# Fitting a nanobody to a TetR family regulator

A tryptophan sat on one of the target's helices, with hydrophobic side chains and a run of aspartates for neighbors. That mix of oily and acidic surface belonged to a TetR family transcriptional regulator from Micromonosporaceae, and the binder facing it was a 115-residue nanobody.

Target sequence: MTKLGDLIRALADADWDHVDALVDELDRANWEDGLQVVGAAFAVAVNRRFGPGTTPADVARYVSSARANYHDGSALPALEMEGLIRAAIGEPELADNIPPAVALGVEVFILGQLLQDAHLMPEQLDEFIAEAERTAAEYR

Starting nanobody: QLQLVESGGGLVQAGGSMRLSCAASRNILFDRMGWHRQAPGKQRELVAKITIFQTNYADSVKGRFTISRDNTKNTVYLQMNSLKVEDTAVYYCAAKALFESDLYWGQGTQVTVSS

Predicted starting complex, target first:
Amino acid sequence: MTKLGDLIRALADADWDHVDALVDELDRANWEDGLQVVGAAFAVAVNRRFGPGTTPADVARYVSSARANYHDGSALPALEMEGLIRAAIGEPELADNIPPAVALGVEVFILGQLLQDAHLMPEQLDEFIAEAERTAAEYR
Amino acid sequence: QLQLVESGGGLVQAGGSMRLSCAASRNILFDRMGWHRQAPGKQRELVAKITIFQTNYADSVKGRFTISRDNTKNTVYLQMNSLKVEDTAVYYCAAKALFESDLYWGQGTQVTVSS
């Protein structure tokens, strides 16, 4: 049972109390690879959601919808959200100027949204977690 | 590297309202922000918390207090309505970034509720 796997399950279930507890636990353990591991999970989720032929307009429409559904949507940084999604699907330079703390926050938020939208069965969620962990290990 | 400055405290009659502000030195959208309070002779307790995902309140203030955030001003608010004498305390703003161990505190602001 991995810390990333636990976080992914809590995000998928919108179990925010559990997400908070896991973040507190990871903070105390000084989770060194958090940005990289979360980034890998984010990239896997994004590439599953956005197939070949996705346009910048498709990404902008998704971000606009996510901001409209959030109670304080104007606070969500639209350009960074679009940039991180597009970076994950083929334009990596779009992430170059995004501060790491902003990238981490956006990635966690969007990862949660994508996991909840996907409605994965337990076996599919296990497979997602395995792919995210494998992807994270490849960047080491 | 994060500074927090509270303001808005003072004297108020029971049943009254007051709004506290916490100005942060940087953008705090993705930080876990909270208000804590410490009454005389008591331990500091969490009053309200706001994250990108949710807000949470202590049972003693639910329905009376509202935490909110204005990200254009890097400011967190605590709106306190229907104040009671037992709400008298020093109120502290706190912040913790995602996946970081550092907890940042403001200097505190006194709220005194008179009967």
């Amino acid at each position: 049972m991995t810390k990333l796997g636990d976080l992914i399950r809590a995000l998928a279930d919108a179990d925010w109390d559990h997400v908070d507890a896991l973040v507190d636990e990871l903070d105390r353990a000084n989770w060194e690879d958090g940005l990289q591991v979360v980034g890998a999970a984010f990239a896997v989720a994004v590439n599953r959601r956005f197939g070949p032929g996705t346009t910048p307009a498709d990404v902008a429409r998704y971000v606009s919808s996510a901001r409209a559904n959030y109670h304080d949507g104007s606070a969500l940084p639209a350009l960074e959200m679009e940039g991180l999604i597009r970076a994950a699907i083929g334009e990596p330079e779009l992430a170059d100027n995004i501060p790491p703390a902003v990238a981490l926050g956006v990635e966690v938020f969007i990862l949660g949204q994508l996991l909840q939208d996907a409605h994965l069965m337990p076996e599919q969620l296990d497979e997602f977690i395995a792919e995210a962990e494998r992807t994270a290990a490849e960047y080491r | 590297q994060l500074q927090l400055v509270e303001s808005g405290g003072g004297l108020v009659q029971a049943g009254g309202s007051m709004r506290l502000s916490c100005a942060a030195s940087r953008n705090i959208l993705f930080d876990r922000m909270g208000w804590h309070r410490q009454a005389p002779g008591k331990q500091r307790e969490l009053v309200a918390k706001i994250t990108i995902f949710q807000t949470n309140y202590a049972d003693s203030v639910k329905g009376r207090f509202t935490i909110s955030r204005d990200n254009t001003k890097n400011t967190v608010y605590l709106q306190m309505n229907s104040l009671k004498v037992e709400d008298t305390a020093v109120y502290y703003c706190a912040a913790k970034a995602l996946f970081e161990s550092d907890l940042y505190w403001g200097q505190g602001t006194q709220v005194t509720v008179s009967s």

Every structure and binding effect here, however believable, was computed rather than measured. Numbering runs sequentially along each chain and follows no antibody scheme.

In the starting model, that tryptophan, target Trp16, met Phe53 and Gln54 of the nanobody's CDR2 loop. From CDR1, Phe30 lay against target Pro77, Val102, Gly105 and Val106, while Arg32 paired with target Asp24 and Asp27. CDR3 brought Leu98 and Phe99 up to target Leu104. Each trial applied mutations chosen by a script to the working design, meaning the best one so far.

## Trial 1: Arg32Lys + Lys49Leu + Phe53Tyr

The bottom line on Arg32Lys + Lys49Leu + Phe53Tyr was poorer predicted binding. Binder Lys32 kept the salt bridge to target Asp24 but lost Asp27 and Val23, and binder Leu49 had no charge to pair with target Asp20. Binder Tyr53 held on to target Trp16 while losing Leu11, Val108 and Phe109. Any of these losses could have mattered, and the starting design stayed.

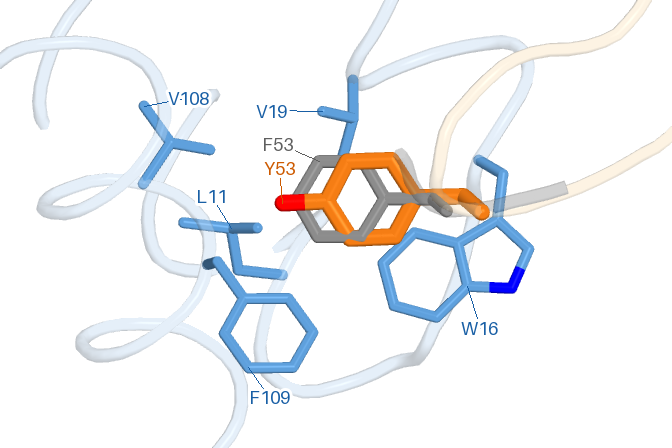
Phe53Tyr beside target Leu11, Trp16, Val108 and Phe109, with the old side chain in gray, the new one in orange and target residues in blue. Throughout, dashed lines are the polar contacts of just the one model drawn; only those that persist from model to model count as bonds in the text.

## Trial 2: Phe53Lys

Given Phe53Lys, the variant was expected to bind far more weakly than the working design. The phenylalanine had nestled among target Leu11, Trp16, Val108 and Phe109, whereas the lysine variant could not be placed reliably and was dropped. Burying a charge among hydrophobic side chains was probably too costly.

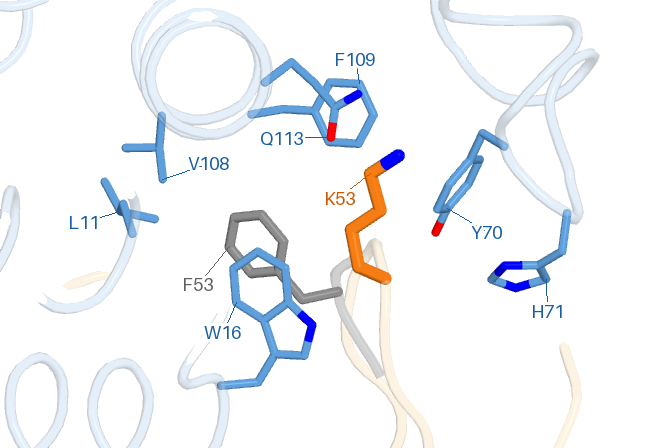
Phe53Lys overlaid on the earlier design's pose, near target Leu11, Trp16, Val108 and Phe109.

## Trial 3: Arg32Glu + Ile52Val + Phe53Ser

The Arg32Glu + Ile52Val + Phe53Ser variant was compared with the working design, and its predicted binding was judged far worse. No trustworthy pose emerged, so the reasons remained inferences. Glutamate may have repelled target Asp24 and Asp27, the arginine's former partners, while valine and serine offered less hydrophobic surface to target Tyr70, Phe109 and Trp16. None was kept.

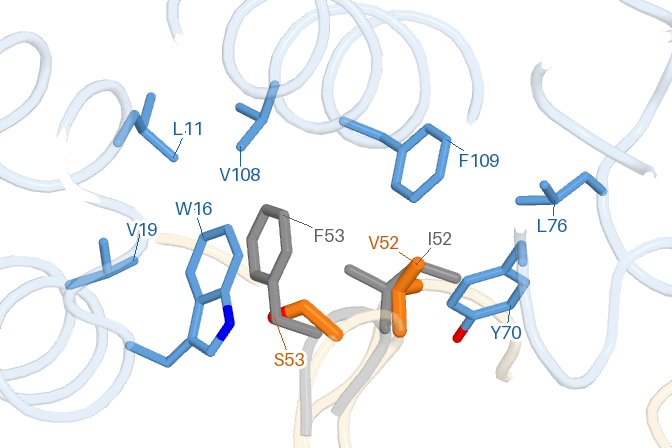
Phe53Ser and Ile52Val overlaid on the earlier design's pose, with target Trp16, Tyr70 and Phe109.

## Trial 4: Ile52Leu + Gln54Asn + Phe99Leu

For Ile52Leu + Gln54Asn + Phe99Leu, the verdict was greatly improved predicted binding, and this became the working design. Binder Leu99 kept the backbone hydrogen bond to target Asp27 and the packing against Trp31 and Leu104, but exchanged Val23, Leu26 and Val38 for Leu35, Pro100 and Ala101. A branched side chain may have fitted there better than a flat ring.

Binder Leu52 preserved the isoleucine's contacts. The shorter Asn54 still touched target Trp16 and hydrogen-bonded to Asp17, but lost its bonds to Asp20 and the Trp16 backbone. Binder Thr51 picked up target Asp20, while binder Lys49 and Lys96 lost salt bridges. This trial alone could not divide the credit.

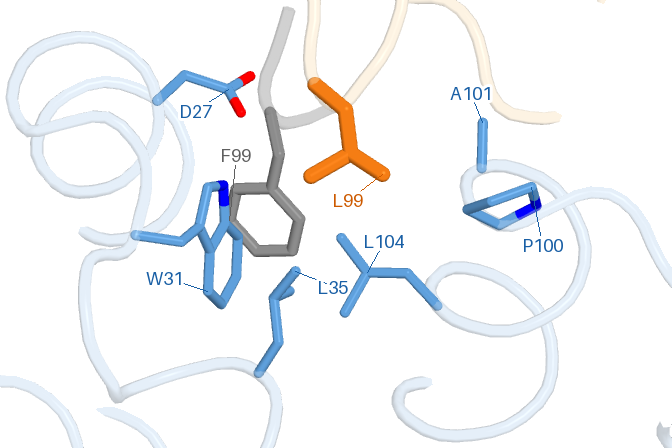
Phe99Leu, with the old binder overlaid on the new pose, among target Trp31, Leu35, Pro100, Ala101 and Leu104.

## Trial 5: Thr51Arg + Asn54His + Asn56Lys

With Thr51Arg + Asn54His + Asn56Lys, the variant was expected to roughly equal the working design in binding. Binder Arg51 and Lys56 replaced hydrogen bonds with salt bridges to target Asp20 and Asp17, respectively. However, binder His54 lost the bond to target Asp17, and binder Arg32 lost its bridge to target Asp27. Gains and losses may have cancelled, and the mutations were left behind.

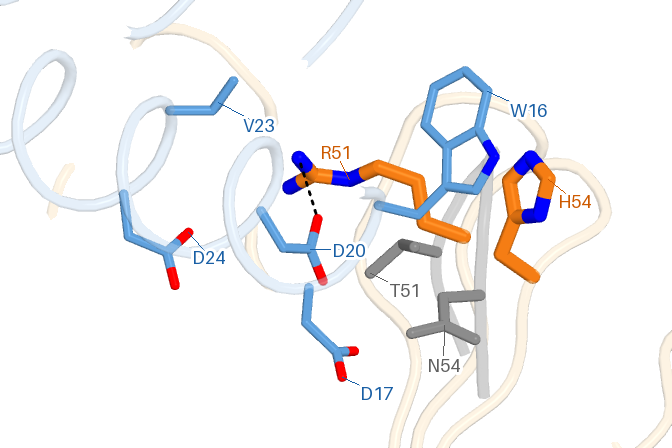
Thr51Arg and Asn54His near target Trp16, Asp17 and Asp20.

## Trial 6: Phe53Leu

Set against the working design, Phe53Leu was judged about equivalent in modelled binding. Leucine still reached target Trp16 and Phe109, though not Val19 or Val108, and binder Asn54 gained a hydrogen bond to target Asp20. Hydrophobic character therefore seemed to matter more here than an aromatic ring. Phe53 stayed.

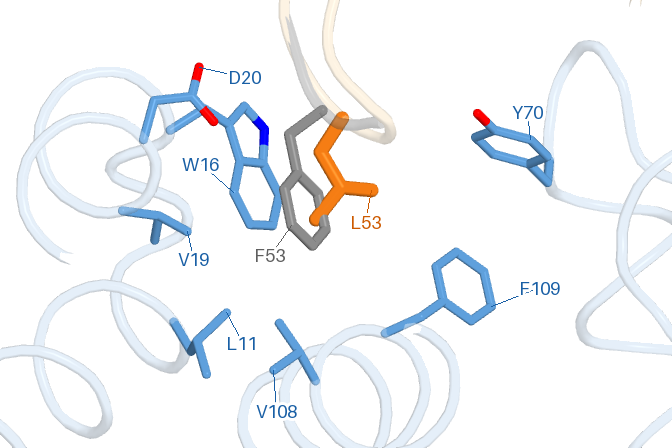
Phe53Leu beside target Trp16, Val19, Val108 and Phe109.

## Trial 7: Leu98Tyr

The bottom line on Leu98Tyr was much poorer predicted binding. Leucine had touched target Leu104, and tyrosine added Val23 and Ala101. Next door, though, binder Leu99 lost its hold on target Trp31, Leu35 and Ala101. The larger ring probably made its new contacts at its neighbor's expense, and Leu98 was retained.

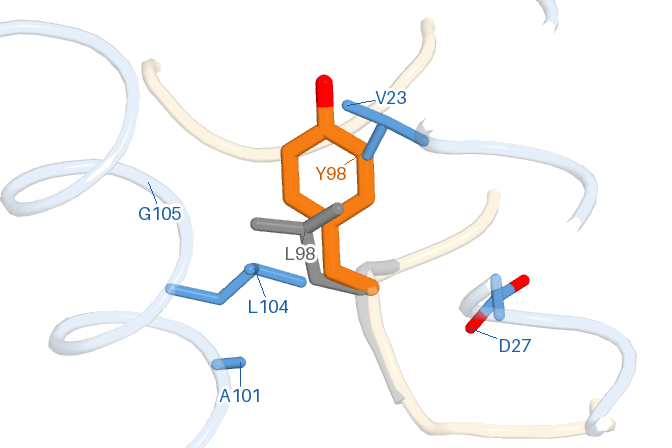
Leu98Tyr with target Val23, Ala101 and Leu104.

## Trial 8: Phe30Ile

Given Phe30Ile, binding was expected to fall short of the working design's. Isoleucine kept target Val102 and added Ala101, but gave up Pro77, Gly105 and Val106. Glycine leaves a shallow hollow on a helix, which a broad ring may have covered better than a shorter, branched side chain. Phe30 remained.

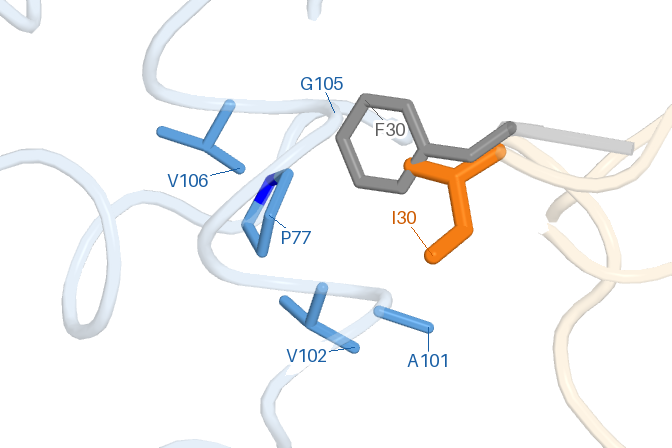
Phe30Ile beside target Pro77, Ala101, Val102, Gly105 and Val106.

## Trial 9: Leu52Ile

The Leu52Ile variant's computed binding was judged about equal to the working design's, so Leu52 stayed. Both isomers made a backbone hydrogen bond to target Tyr70 and rested against Tyr70 and Phe109. Because this undid part of trial 4, that earlier gain probably came from Gln54Asn, Phe99Leu or both.

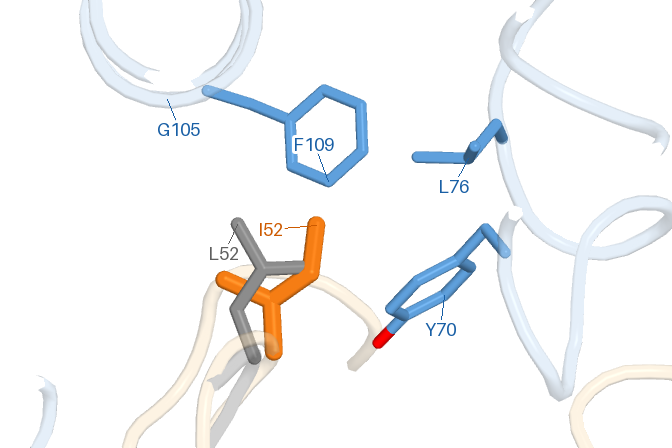
Leu52Ile next to target Tyr70 and Phe109.

## Trial 10: Ala97His

For Ala97His, the prediction came down to poorer binding. Alanine had only grazed target Asp27, whereas histidine leaned on target Ala101, and binder Lys96 gained a salt bridge to target Asp27. These contacts did not explain the decline. Ala97 was kept.

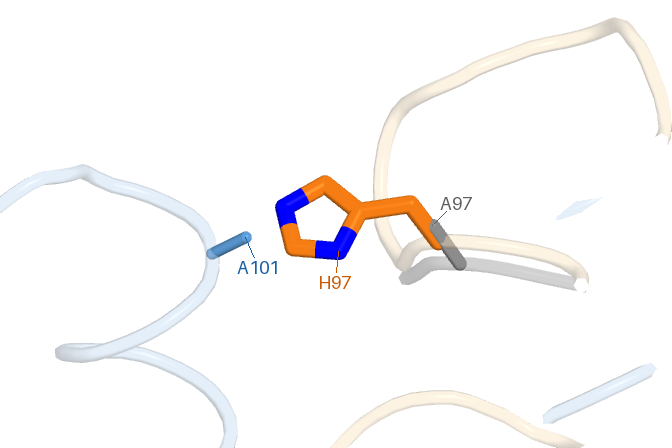
Ala97His beside target Ala101.

## Trial 11: Leu29Ile

With Leu29Ile, the variant was expected to surpass the working design in binding, and it took over that role. Isoleucine touched target Ala75 and Leu76, just as leucine had. Nearby, binder Asn27 gained a hydrogen bond to the backbone of target Ala75, and binder Phe30 reached target Leu76.

Isoleucine branches closer to the backbone, which may have settled CDR1 into a better fit. That apparently outweighed binder Phe53 losing target Phe109, and binder Asp70 approaching the like-charged target Asp72.

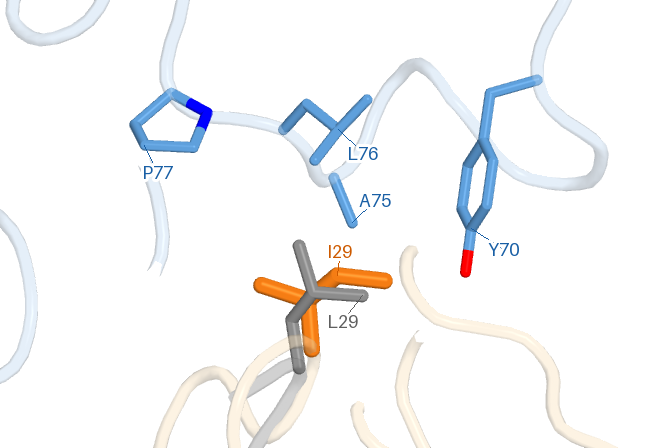
Leu29Ile with target Tyr70, Ala75, Leu76 and Pro77.

## Trial 12: Phe30Tyr + Arg32Tyr + Leu99Asp

Weighed against the working design, Phe30Tyr + Arg32Tyr + Leu99Asp was judged far worse in predicted binding and was discarded. The model found no dependable placement for it. Aspartate put a charge where leucine had met target Trp31 and Leu35, binder Tyr32 could not replace the arginine's salt bridges, and binder Tyr30 brought a hydroxyl to a hydrophobic patch. Each was a plausible cause.

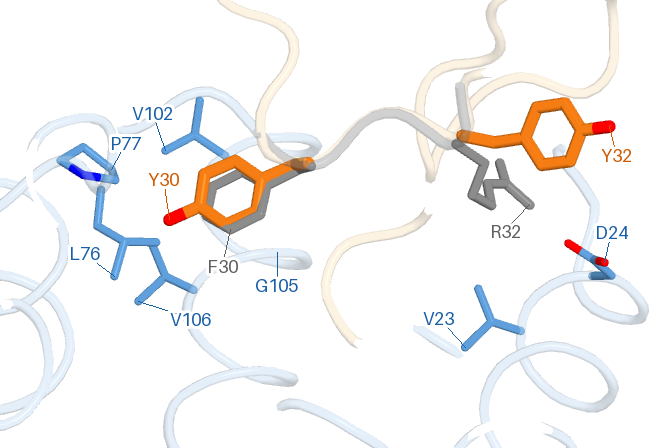
Phe30Tyr and Arg32Tyr with target Val23, Asp24, Pro77 and Val102.

## Trial 13: Leu52Ile + Asn54Arg + Asn56Lys

The upshot of Leu52Ile + Asn54Arg + Asn56Lys was weaker predicted binding, so the working design stood. Binder Ile52 kept the leucine's contacts. Both binder asparagines had hydrogen-bonded to target Asp17; now Arg54 formed a salt bridge with it, while Lys56 found no lasting partner. The nearby positive charges may have competed for the same aspartate.

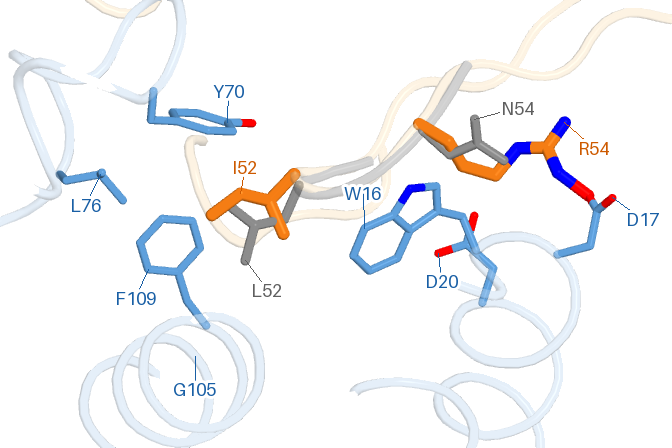
Leu52Ile and Asn54Arg near target Trp16, Asp17, Asp20, Tyr70 and Phe109.

## Trial 14: Met33Ile

Given Met33Ile, the variant was expected to bind about as well as the working design. Neither side chain made sustained contact with the target, which probably explained the indifference. Met33 stayed.

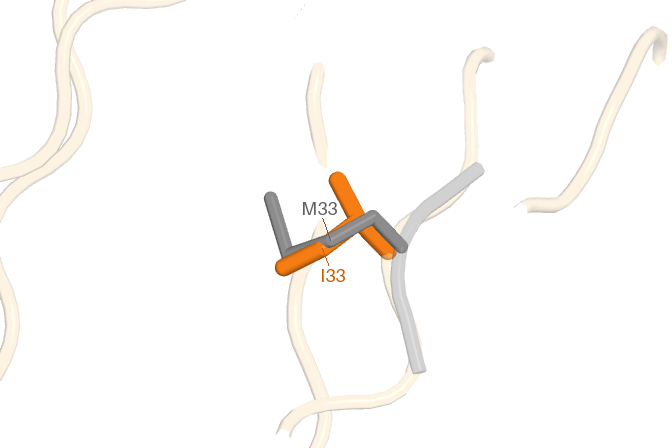
Met33Ile, with no target residue close enough to be drawn.

## Trial 15: Ile28Phe + Ile29Leu + Leu52Ile

The Ile28Phe + Ile29Leu + Leu52Ile variant was judged worse than the working design in computed binding and was set aside. Binder position 28 engaged the target neither before nor after, and positions 29 and 52 kept their partners. However, binder Asn27 lost its bond to target Ala75, and binder Phe30 lost target Leu76. This mirror image of trial 11 pointed to Ile29Leu, although Ile28Phe could have contributed.

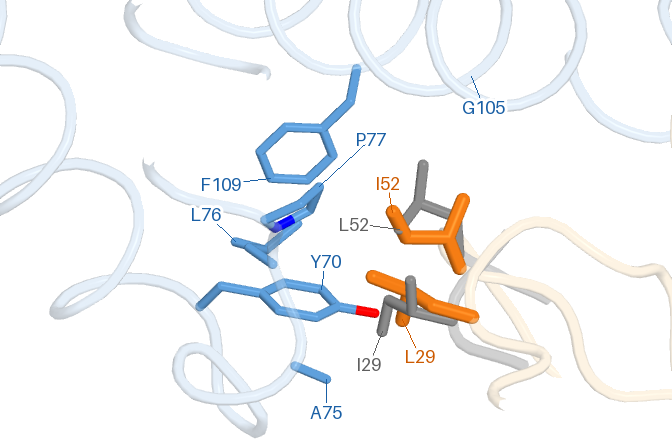
Leu52Ile and Ile29Leu with target Tyr70, Ala75, Leu76 and Phe109.

## Trial 16: Leu52Ile

The bottom line on Leu52Ile, now alongside binder Ile29, was essentially unchanged predicted binding. Contacts with target Tyr70 and Phe109 persisted. Binder Phe53 regained target Phe109 and binder Arg69 hydrogen-bonded to target Tyr70, without evident benefit. Leu52 remained.

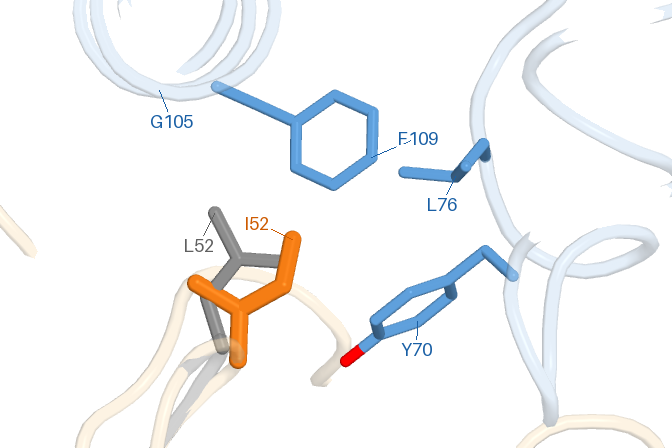
Leu52Ile among target Tyr70, Leu76, Gly105 and Phe109.

## The final design

The best design overall came from trial 11 and carried Leu29Ile + Ile52Leu + Gln54Asn + Phe99Leu. It was predicted to bind far better than the starting nanobody, with a confidently modelled interface.

Final sequence: QLQLVESGGGLVQAGGSMRLSCAASRNIIFDRMGWHRQAPGKQRELVAKITLFNTNYADSVKGRFTISRDNTKNTVYLQMNSLKVEDTAVYYCAAKALLESDLYWGQGTQVTVSS

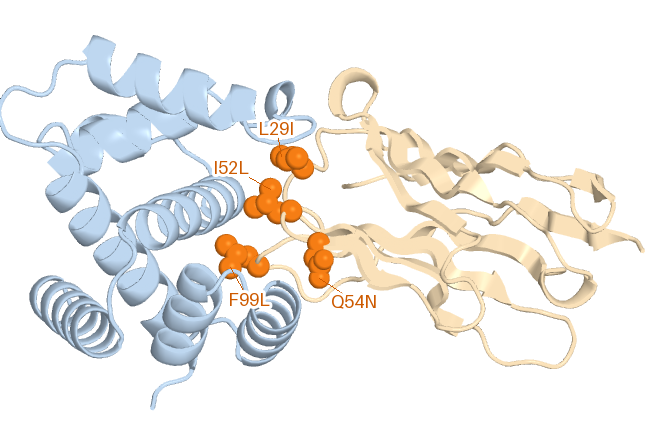
The whole final complex, with the target in pale blue, the binder in pale orange and side chains that differ from the start as orange spheres.

## What this target wants from a binder

The predictions favored well-fitted hydrophobic side chains on all three binder loops. In CDR1, that meant isoleucine at 29 against target Ala75 and Leu76, and phenylalanine at 30 over target Gly105. In CDR2, leucine or isoleucine served at 52 beside target Tyr70, and phenylalanine or leucine at 53 beside target Trp16. In CDR3, the favored design had leucines at 98 and 99, together covering target Leu104, Trp31 and Leu35.

Around this core, it met the acidic surface with binder Arg32 at target Asp24 and Asp27, binder Thr51 at target Asp20, and binder Asn54 and Asn56 at target Asp17. Variants with extra positive charge at 51, 54 or 56 brought no predicted gain.

The predictions argued against lysine at binder position 53, tyrosine at 98, isoleucine at 30 and histidine at 97. Acidic residues at 32 or 99 also looked risky, though they were tried only in combinations. A new contact was no guarantee of better predicted binding, especially when a neighboring residue lost its fit.